# Redesigning an antibody Fv against a DUF4019 protein

The starting design is an antibody Fv that sits against a DUF4019 domain-containing protein from Comamonadaceae, reaching it with loops from both the heavy chain (HC) and the light chain (LC). All structures and binding effects described here are predicted by computation, and none has been measured.

Target: MKPFLPHFLAACTLALAGSCALAQDGSSADELIQAGLGSLKQIDENRAGEIWDTASAFVKTRFPKAEFVANTQRSRQTVGVVARRDWASVTRIRYLDDSTGIPAGLYANVDFATRLTNDKTVFEKVSFRLEPQGWRLTGYVPRENQ

Starting design: VH: QVQLVQSGAEVKKPGSSVKVSCKASGGSISNSAVSWVRQAPGQGLEWMGWIVPSLGTTNYAQKFQGRVIITADESSNTAYMELNSLKSEDTAVYYCAKDKGVAAIFGVKGIHLLFLIWGQGTMVTVSS VL: DIVLTQTPLSLPVSLGDQASISCRSSQSLLHSDGNTYLHWYLQKPGQSPKLLIYKVSNRYSGVPDRFSGSGSGTDFTLKISRVEAEDLGVYFCSQSNKPGTATFGAGTKLELK

Modelled complex:
Amino acid sequence: MKPFLPHFLAACTLALAGSCALAQDGSSADELIQAGLGSLKQIDENRAGEIWDTASAFVKTRFPKAEFVANTQRSRQTVGVVARRDWASVTRIRYLDDSTGIPAGLYANVDFATRLTNDKTVFEKVSFRLEPQGWRLTGYVPRENQ
Amino acid sequence: QVQLVQSGAEVKKPGSSVKVSCKASGGSISNSAVSWVRQAPGQGLEWMGWIVPSLGTTNYAQKFQGRVIITADESSNTAYMELNSLKSEDTAVYYCAKDKGVAAIFGVKGIHLLFLIWGQGTMVTVSS
Amino acid sequence: DIVLTQTPLSLPVSLGDQASISCRSSQSLLHSDGNTYLHWYLQKPGQSPKLLIYKVSNRYSGVPDRFSGSGSGTDFTLKISRVEAEDLGVYFCSQSNKPGTATFGAGTKLELK
């Protein structure tokens, strides 16, 4: 029965769809982390165009699709081959007005510690704005840990 | 309320360097563009450059490129401006100023700058 | 660089007067996103500058409604409907049309006659 405990735990994790129901209660850190991992998967797979297609109007206005895709892919190419990602922090920022050209609303940054297959660690920041349909990506910035 | 407190006045000789500090309280600088703006006696305002501490990104006005270094220490919530090769025309009050946050938006060199919160200013006098 | 030209450089007033300050840009400040990033700051004697108006006409929080901004393209105006003693100081226009950069006008000193 010990060999099935990880299998049973994986099934219990999937059966923890009740935990997914708890995540719908708000902008939990787990919800943001999953949104970050989902966006990073799209970026890894050269699918930044799909991110832009579902982006808010202000992102589409600020960044033409071709520019957004090219910048995101160029940034991702500096990272290398990913072995795993571990979340490091979740930060929320509320803007009360549009004085800087950023619409008012609730924003979040999710920082990942990303281990590469060459044993280096880089940090990847994924930023979001809360929209009626959920968190929408507003930025992706990798940087070396220095 | 967020406040920016700068280091004290300095008197410098031509050819030397100065490093001015800007410590924030009541809020973090990590996700903001922290700018440096100077004002020579009796003159107007001149933007010098900025840093976004959490991103590690900087941008400098062309006039100061190569002479100014803007840094930050997130753990002490402090930004710094170092100006090298000082000349008498660098005599000015140096201000730090910040917006309310920019780290959530990128893809270009910064955002449309707005100076919401200002430090008290630091007088730097360059004389032989 | 975008040059901002303010007029007048000195504006003597009596308390209760209307004041009007002009800022002209060397090129249009209409951004491709439809915004105009032209701002107004006041520096009172012995103080740091403070934001008054952002994006041409928007009063920042706590700014009295006697301040109003207007204009488009290259020509902008700040008006004070009834000058009070606390309004004295130097007014600067500023532009941040190009992301990550900014320039200022030379300033207009609002002072008692």

Residues are numbered sequentially along each chain, not by an antibody scheme. Binder residues are marked HC or LC, and unmarked residues belong to the target.

The long CDR-H3 loop lies across the target's strands and reaches a helix. Its HC Ile105 rests on Phe58, Ile102 and Thr138, and HC Phe106 on Gly139 and Tyr140, while the backbones of HC Gly101 and HC Gly110 hydrogen-bond to Tyr95 and Arg62, respectively. Nearby, HC Asn31 meets Ile93, HC Leu55 lies against Lys125 and Val141, and the HC Ser54 backbone bonds to Arg143. HC Leu114, LC Tyr37 and LC Tyr54 surround the target loop running from Leu96 to Ile102, where LC Lys55 forms a salt bridge with Asp98.

Trial 1. The framework swap LC Tyr54Thr leaves predicted affinity about the same. The tyrosine rests against Ser99, whereas threonine hydrogen-bonds to it. LC Tyr37 also picks up contact with Ser99 as HC Leu114 loses it. This small polar residue seems equally content with a ring or a hydroxyl partner. The starting design is kept.

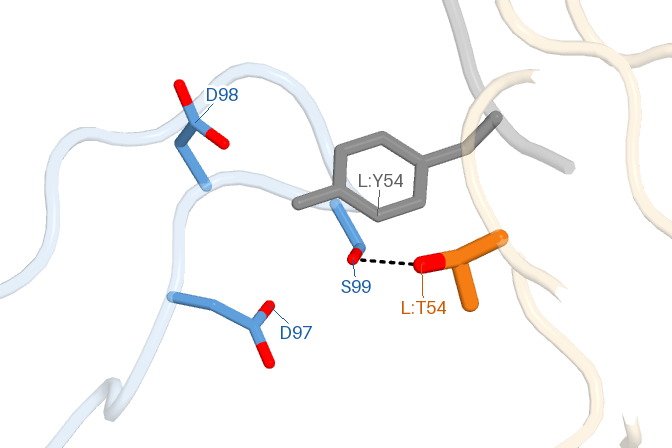
LC Tyr54Thr beside Asp97, Asp98 and Ser99, with the old side chain gray, the new one orange and target residues blue. Dashes in these pictures mark polar contacts in a single prediction; some don't hold up in repeat predictions, and the text doesn't count them.

Trial 2. HC Pro53Tyr/Ala103Asn/Leu114His is predicted to impair binding severely, and the model cannot place the variant reliably. In CDR-H2, the proline only grazes Arg143. In CDR-H3, the alanine lies near Tyr95, Asn109 and Ser127, and the leucine covers Ser99 and Thr100. Larger side chains may crowd the first two sites, and histidine may replace leucine poorly, but the effects cannot be separated. The swaps are dropped.

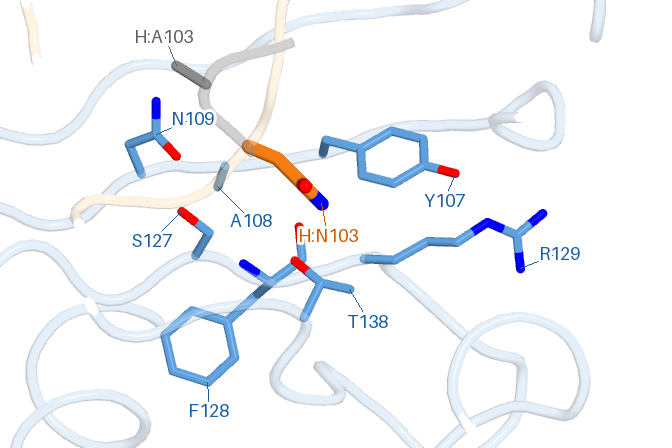
HC Ala103Asn among Tyr107, Asn109, Ser127 and Thr138, with the variant laid onto the earlier pose.

Trial 3. With HC His112Phe in CDR-H3, the modelled interaction is essentially unchanged. Histidine brushes Arg62 and Thr100, while phenylalanine settles against Arg62, a common pairing for an aromatic ring. However, HC Leu55 loses Lys125 and HC Ile105 loses Phe58, perhaps cancelling the gain. The starting design stands.

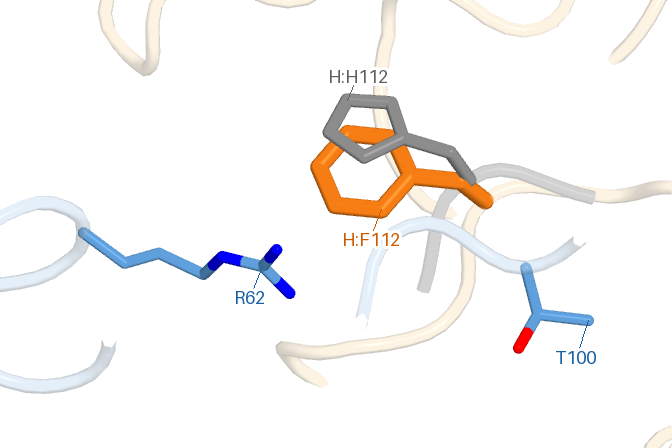
HC His112Phe next to Arg62 and Thr100.

Trial 4. HC Ala104Arg/Val108Tyr/Ile111Ser makes the design far less likely to bind, by the model, and no dependable pose emerges. All three sites are in CDR-H3. The alanine sits close to Asn109, Ser127, Thr138 and Gly139, the valine has no steady partner, and the isoleucine skims Thr100 and Ile102. Arginine may be too long to fit against the strands, although the other swaps could instead reshape the loop. None is retained.

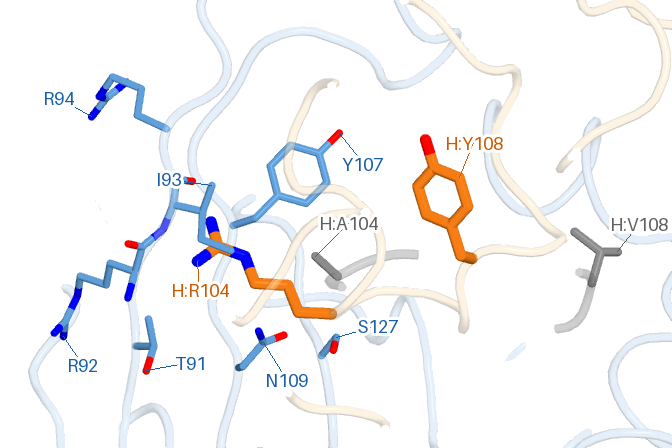
HC Ala104Arg and HC Val108Tyr laid onto the earlier pose, near Ile93, Tyr107, Asn109 and Ser127.

Trial 5. Predicted affinity holds level with HC Ala104Thr. In place of alanine's light contacts with the strands, threonine leans on Lys125, which HC Leu55 no longer does. The position evidently has room for a small branched side chain, but one contact merely replaces another. Alanine stays.

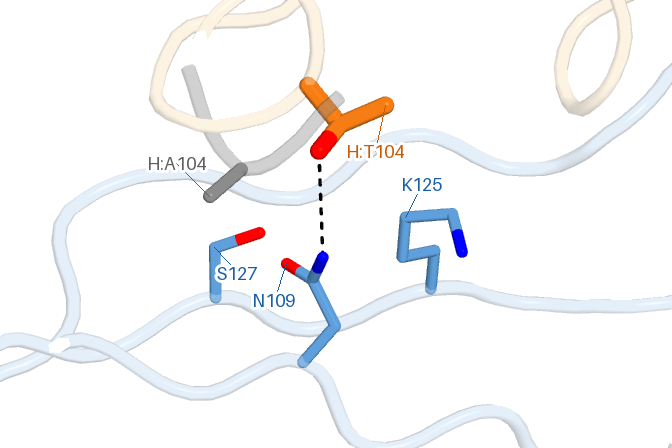
HC Ala104Thr near Asn109, Lys125 and Ser127, with the old binder laid onto the new pose.

Trial 6. HC Val102Ile, in CDR-H3, is predicted to improve binding. Valine only grazes Tyr95 and the target's Ile102. With isoleucine, the backbone at this position hydrogen-bonds to Tyr95, although HC Ile105 loses contact with Phe58. The added carbon cannot form that bond itself, so it probably helps by adjusting how the loop sits. This becomes the best design so far.

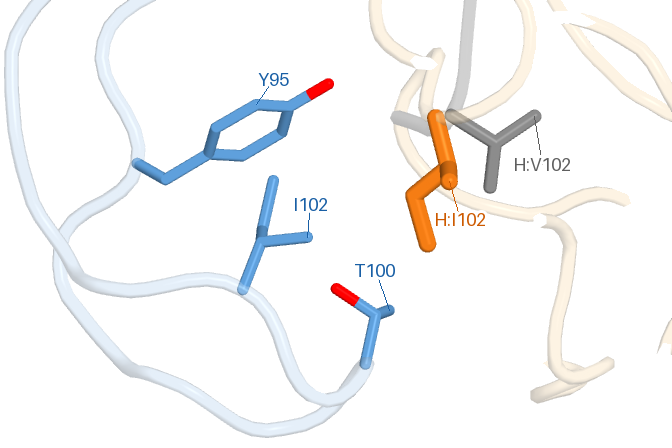
HC Val102Ile beside the target's Tyr95, Thr100 and Ile102.

Trial 7. Under HC Pro53Asp/Leu114Ser with LC Tyr54Thr, predicted affinity falls steeply, and the docking becomes uncertain. The swaps remove a rigid proline near Arg143, the leucine over Ser99 and Thr100, and the ring now lying on Asp97 and Ser99. The LC swap was tolerated alone in trial 1, which casts suspicion on the HC swaps or on shrinking two side chains around one target loop. The trial 6 design is kept.

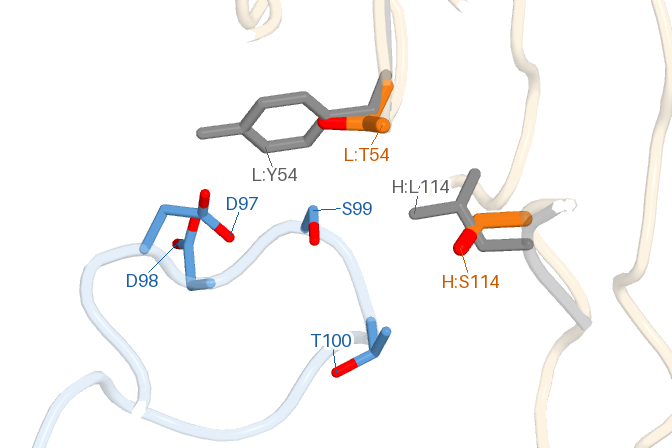
LC Tyr54Thr and HC Leu114Ser laid onto the earlier pose, around Asp97, Asp98, Ser99 and Thr100.

Trial 8. The modelled interaction gets much weaker with HC Lys100Leu, which leaves no trustworthy pose. In the best design so far, this CDR-H3 lysine lies against Tyr95 and forms a salt bridge with Asp97. Leucine keeps a hydrocarbon surface but lacks the reach and the positive charge, either of which may matter beside this acidic loop. Lysine stays.

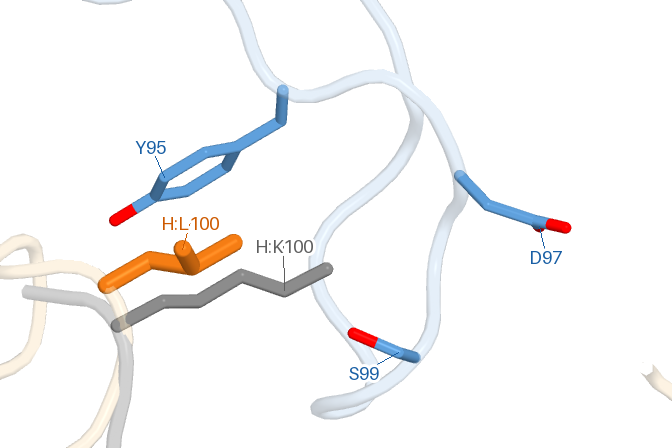
HC Lys100Leu near Tyr95, Asp97 and Ser99.

Trial 9. HC Ile102Val/Ala104Ser/Lys109Gln is predicted to impair binding greatly, and the variant finds no convincing position. Before the swaps, the HC Ile102 backbone bonds to Tyr95 and the HC Ala104 backbone to Ser127, while HC Lys109 has no lasting target contact. Returning to valine undoes the earlier gain, but the starting design docks with valine, so the contacts do not explain so large a loss. The variant is discarded.

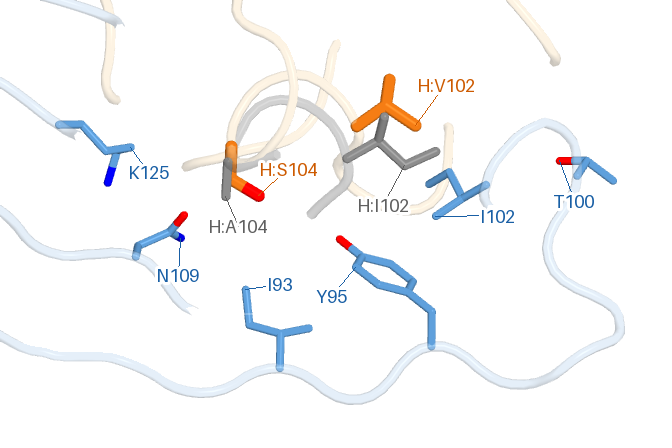
HC Ala104Ser and HC Ile102Val among the target's Tyr95, Ile102, Asn109 and Lys125.

Trial 10. HC Leu55Trp/Gly56Ser with LC Asp33Asn is far less likely to bind, by the model, and its placement is unresolved. The CDR-H2 leucine fits against Lys125 and Val141 and shares a backbone hydrogen bond with Glu144. The glycine skirts Arg143 to Asn145, and the CDR-L1 aspartate is only just in reach of Thr61. A bulky tryptophan or the loss of glycine's flexibility could disturb CDR-H2, though neither is tested alone. All three swaps are set aside.

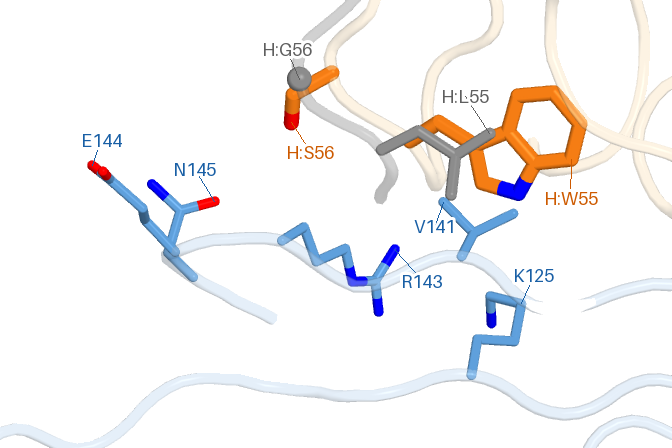
HC Leu55Trp and HC Gly56Ser beside Lys125, Val141, Arg143, Glu144 and Asn145.

Trial 11. Predicted affinity falls sharply for HC Gly101Tyr/Phe106Ile with LC Lys55His, and no reliable complex results. The glycine bonds through its backbone to Tyr95, the phenylalanine now rests on Phe63, and the CDR-L2 lysine holds Asp98 by a salt bridge, a hydrogen bond and close contact. Tyrosine may not fit in glycine's place, and a short, mostly neutral histidine is a poor stand-in for lysine. No single swap can be blamed, and none is kept.

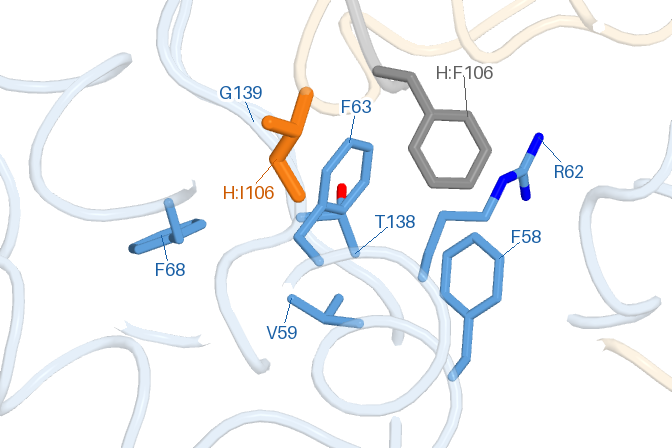
HC Phe106Ile near Phe58, Phe63, Phe68, Thr138 and Gly139.

Trial 12. HC Gly101Asn/Ile102Val with LC Lys55Thr makes the modelled interaction much weaker. Asparagine preserves the backbone bond to Tyr95 and adds contact with Ile93, but valine loses its own bond to Tyr95. Threonine gives up every link to Asp98 and merely brushes Ser99. Elsewhere, HC Phe106 gains a backbone bond with Thr138, while HC Leu55 loses its bond with Glu144 and HC Lys100 comes off Tyr95. The loosened hold on Asp98 and Tyr95 plausibly outweighs the gains, and the trial 6 design remains the best so far.

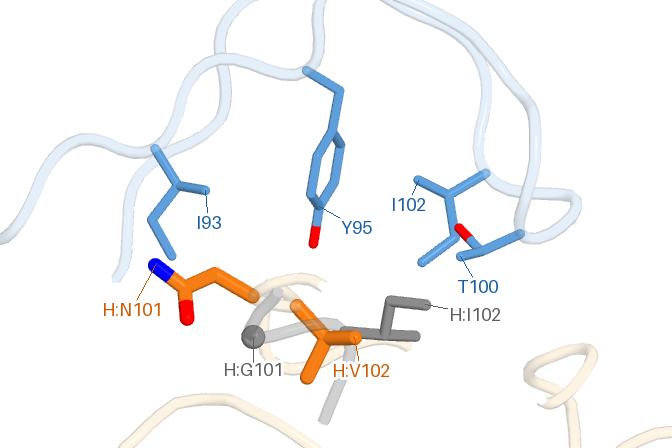
HC Ile102Val and HC Gly101Asn beside the target's Ile93, Tyr95, Thr100 and Ile102.

Trial 13. HC Asn31Ser/Leu55Arg/Ile105Val is predicted to impair binding heavily, leaving the pose in doubt. The CDR-H1 asparagine hydrogen-bonds to Lys125, the leucine lies on Lys125 and Val141, and the isoleucine meets the target's Ile102. Two swaps shorten contacting side chains, and the third brings a positive charge toward Lys125. Repulsion is a reasonable but unproven explanation. The swaps are not carried forward.

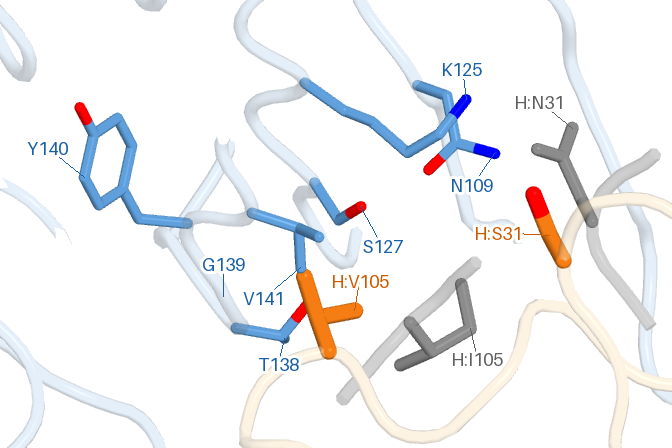
HC Ile105Val and HC Asn31Ser with Asn109, Lys125, Thr138 and Val141.

Trial 14. With HC Phe106Gly, predicted affinity rises sharply. The ring's contact with Phe63 goes, and glycine forms a backbone-to-backbone hydrogen bond with Thr138. HC Ala104 also settles onto Gly139, bonding through its backbone to both Thr138 and Gly139. Removing the side chain apparently lets CDR-H3 lie closer along this strand. HC Lys100 loses its salt bridge with Asp97, so that bridge may not be the whole explanation for trial 8. This is now the best design so far.

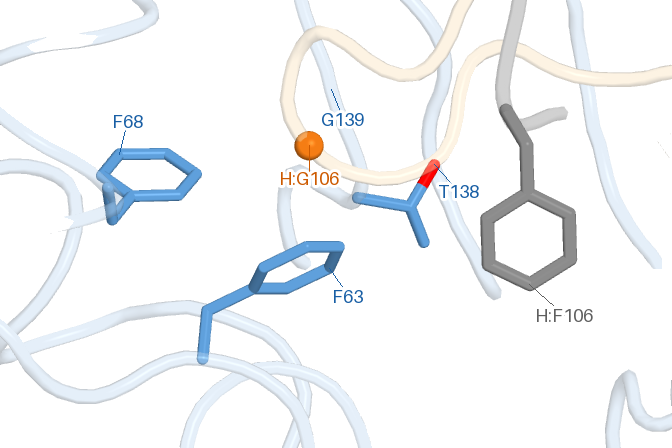
HC Phe106Gly near Phe63, Phe68, Thr138 and Gly139, with the old binder laid onto the new pose.

Trial 15. The modelled interaction gets far weaker with HC Leu114Ser. Leucine covers Ser99 and Thr100, whereas serine scarcely reaches them, and a new contact between HC Thr57 and Glu144 does not compensate. Although the target loop is polar, it appears to favor a sizeable nonpolar partner here. This may also contribute to the outcomes of trials 2 and 7. Leucine is retained.

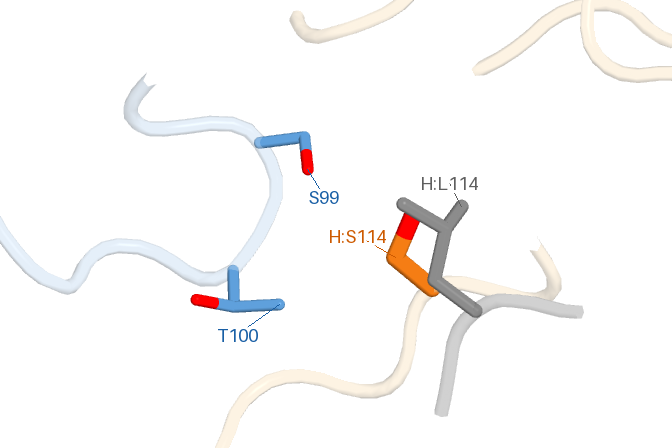
HC Leu114Ser next to Ser99 and Thr100.

Trial 16. HC Asn31Asp/His112Arg with LC His39Asn is predicted to improve binding. Aspartate trades asparagine's hydrogen bonds to Thr91 and Lys125 for a salt bridge with Lys125 and a hydrogen bond to Asn109, despite the like charge of nearby Asp111. Arginine lies along Thr100 and bonds to its backbone, where histidine only grazed it. The CDR-L1 swap removes a faint contact with Ser99. Elsewhere, HC Gly56, HC Thr57 and LC Tyr37 gain contacts with Asn145, Glu144 and Thr100, respectively, while HC Leu114 leaves Ser99 and LC Lys55 loses its bond to the Asp98 backbone. The new charged side chains are plausible contributors, but neither is tested alone. All three swaps are kept.

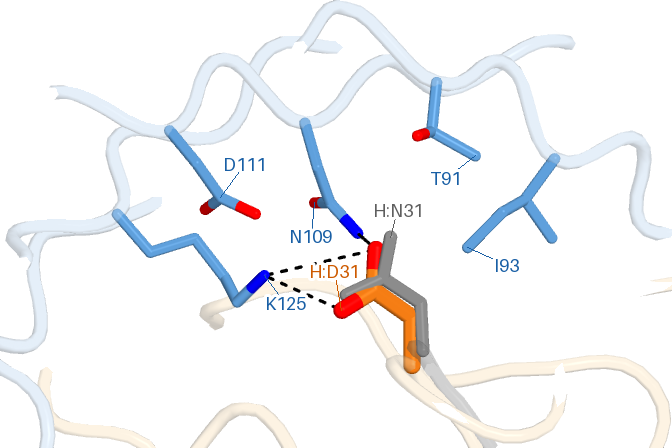
HC Asn31Asp among Thr91, Ile93, Asn109, Asp111 and Lys125.

The best design overall is that of trial 16, carrying HC Asn31Asp/Val102Ile/Phe106Gly/His112Arg and LC His39Asn. It docks confidently in the model and is predicted to bind far better than the starting design.

Final design: VH: QVQLVQSGAEVKKPGSSVKVSCKASGGSISDSAVSWVRQAPGQGLEWMGWIVPSLGTTNYAQKFQGRVIITADESSNTAYMELNSLKSEDTAVYYCAKDKGIAAIGGVKGIRLLFLIWGQGTMVTVSS VL: DIVLTQTPLSLPVSLGDQASISCRSSQSLLHSDGNTYLNWYLQKPGQSPKLLIYKVSNRYSGVPDRFSGSGSGTDFTLKISRVEAEDLGVYFCSQSNKPGTATFGAGTKLELK

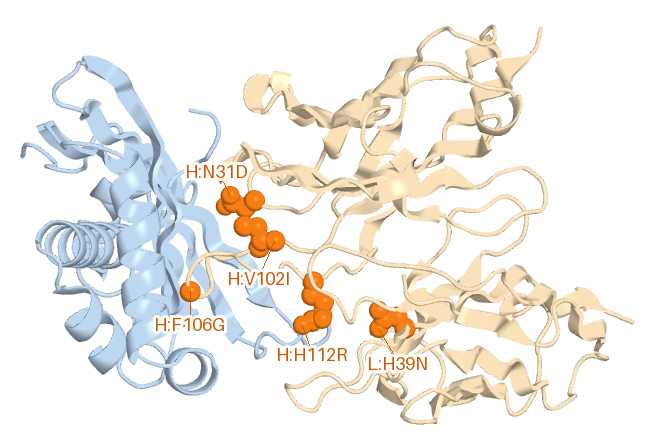
The final complex, with the target pale blue, the binder pale orange and the side chains that differ from the start as orange spheres.

The predictions favor a CDR-H3 whose backbone lies close against the target's strands, bonding to Tyr95, Asn109, Ser127, Thr138 and Gly139. That fit goes with small residues at HC 101, 103 and 104, isoleucine at HC 102 and, most clearly, glycine at HC 106. Nonpolar contact comes from HC Ile105 against Phe58 and the target's Ile102, HC Leu55 against Lys125 and Val141, and HC Leu114 against Thr100.

Around this core, the model favors lysine at HC 100 and at LC 55, near the loop bearing Asp97 and Asp98. Aspartate at HC 31 facing Lys125 and arginine at HC 112 reaching Thr100 are supported only as part of a combination. LC 54, HC 104 and HC 112 each tolerate an alternative side chain. The clearest changes to avoid are leucine at HC 100 and serine at HC 114. On weaker evidence from combined swaps, the predictions also disfavor bulky residues at HC 55, 101 and 104, replacing HC Pro53, and giving up the salt bridge to Asp98.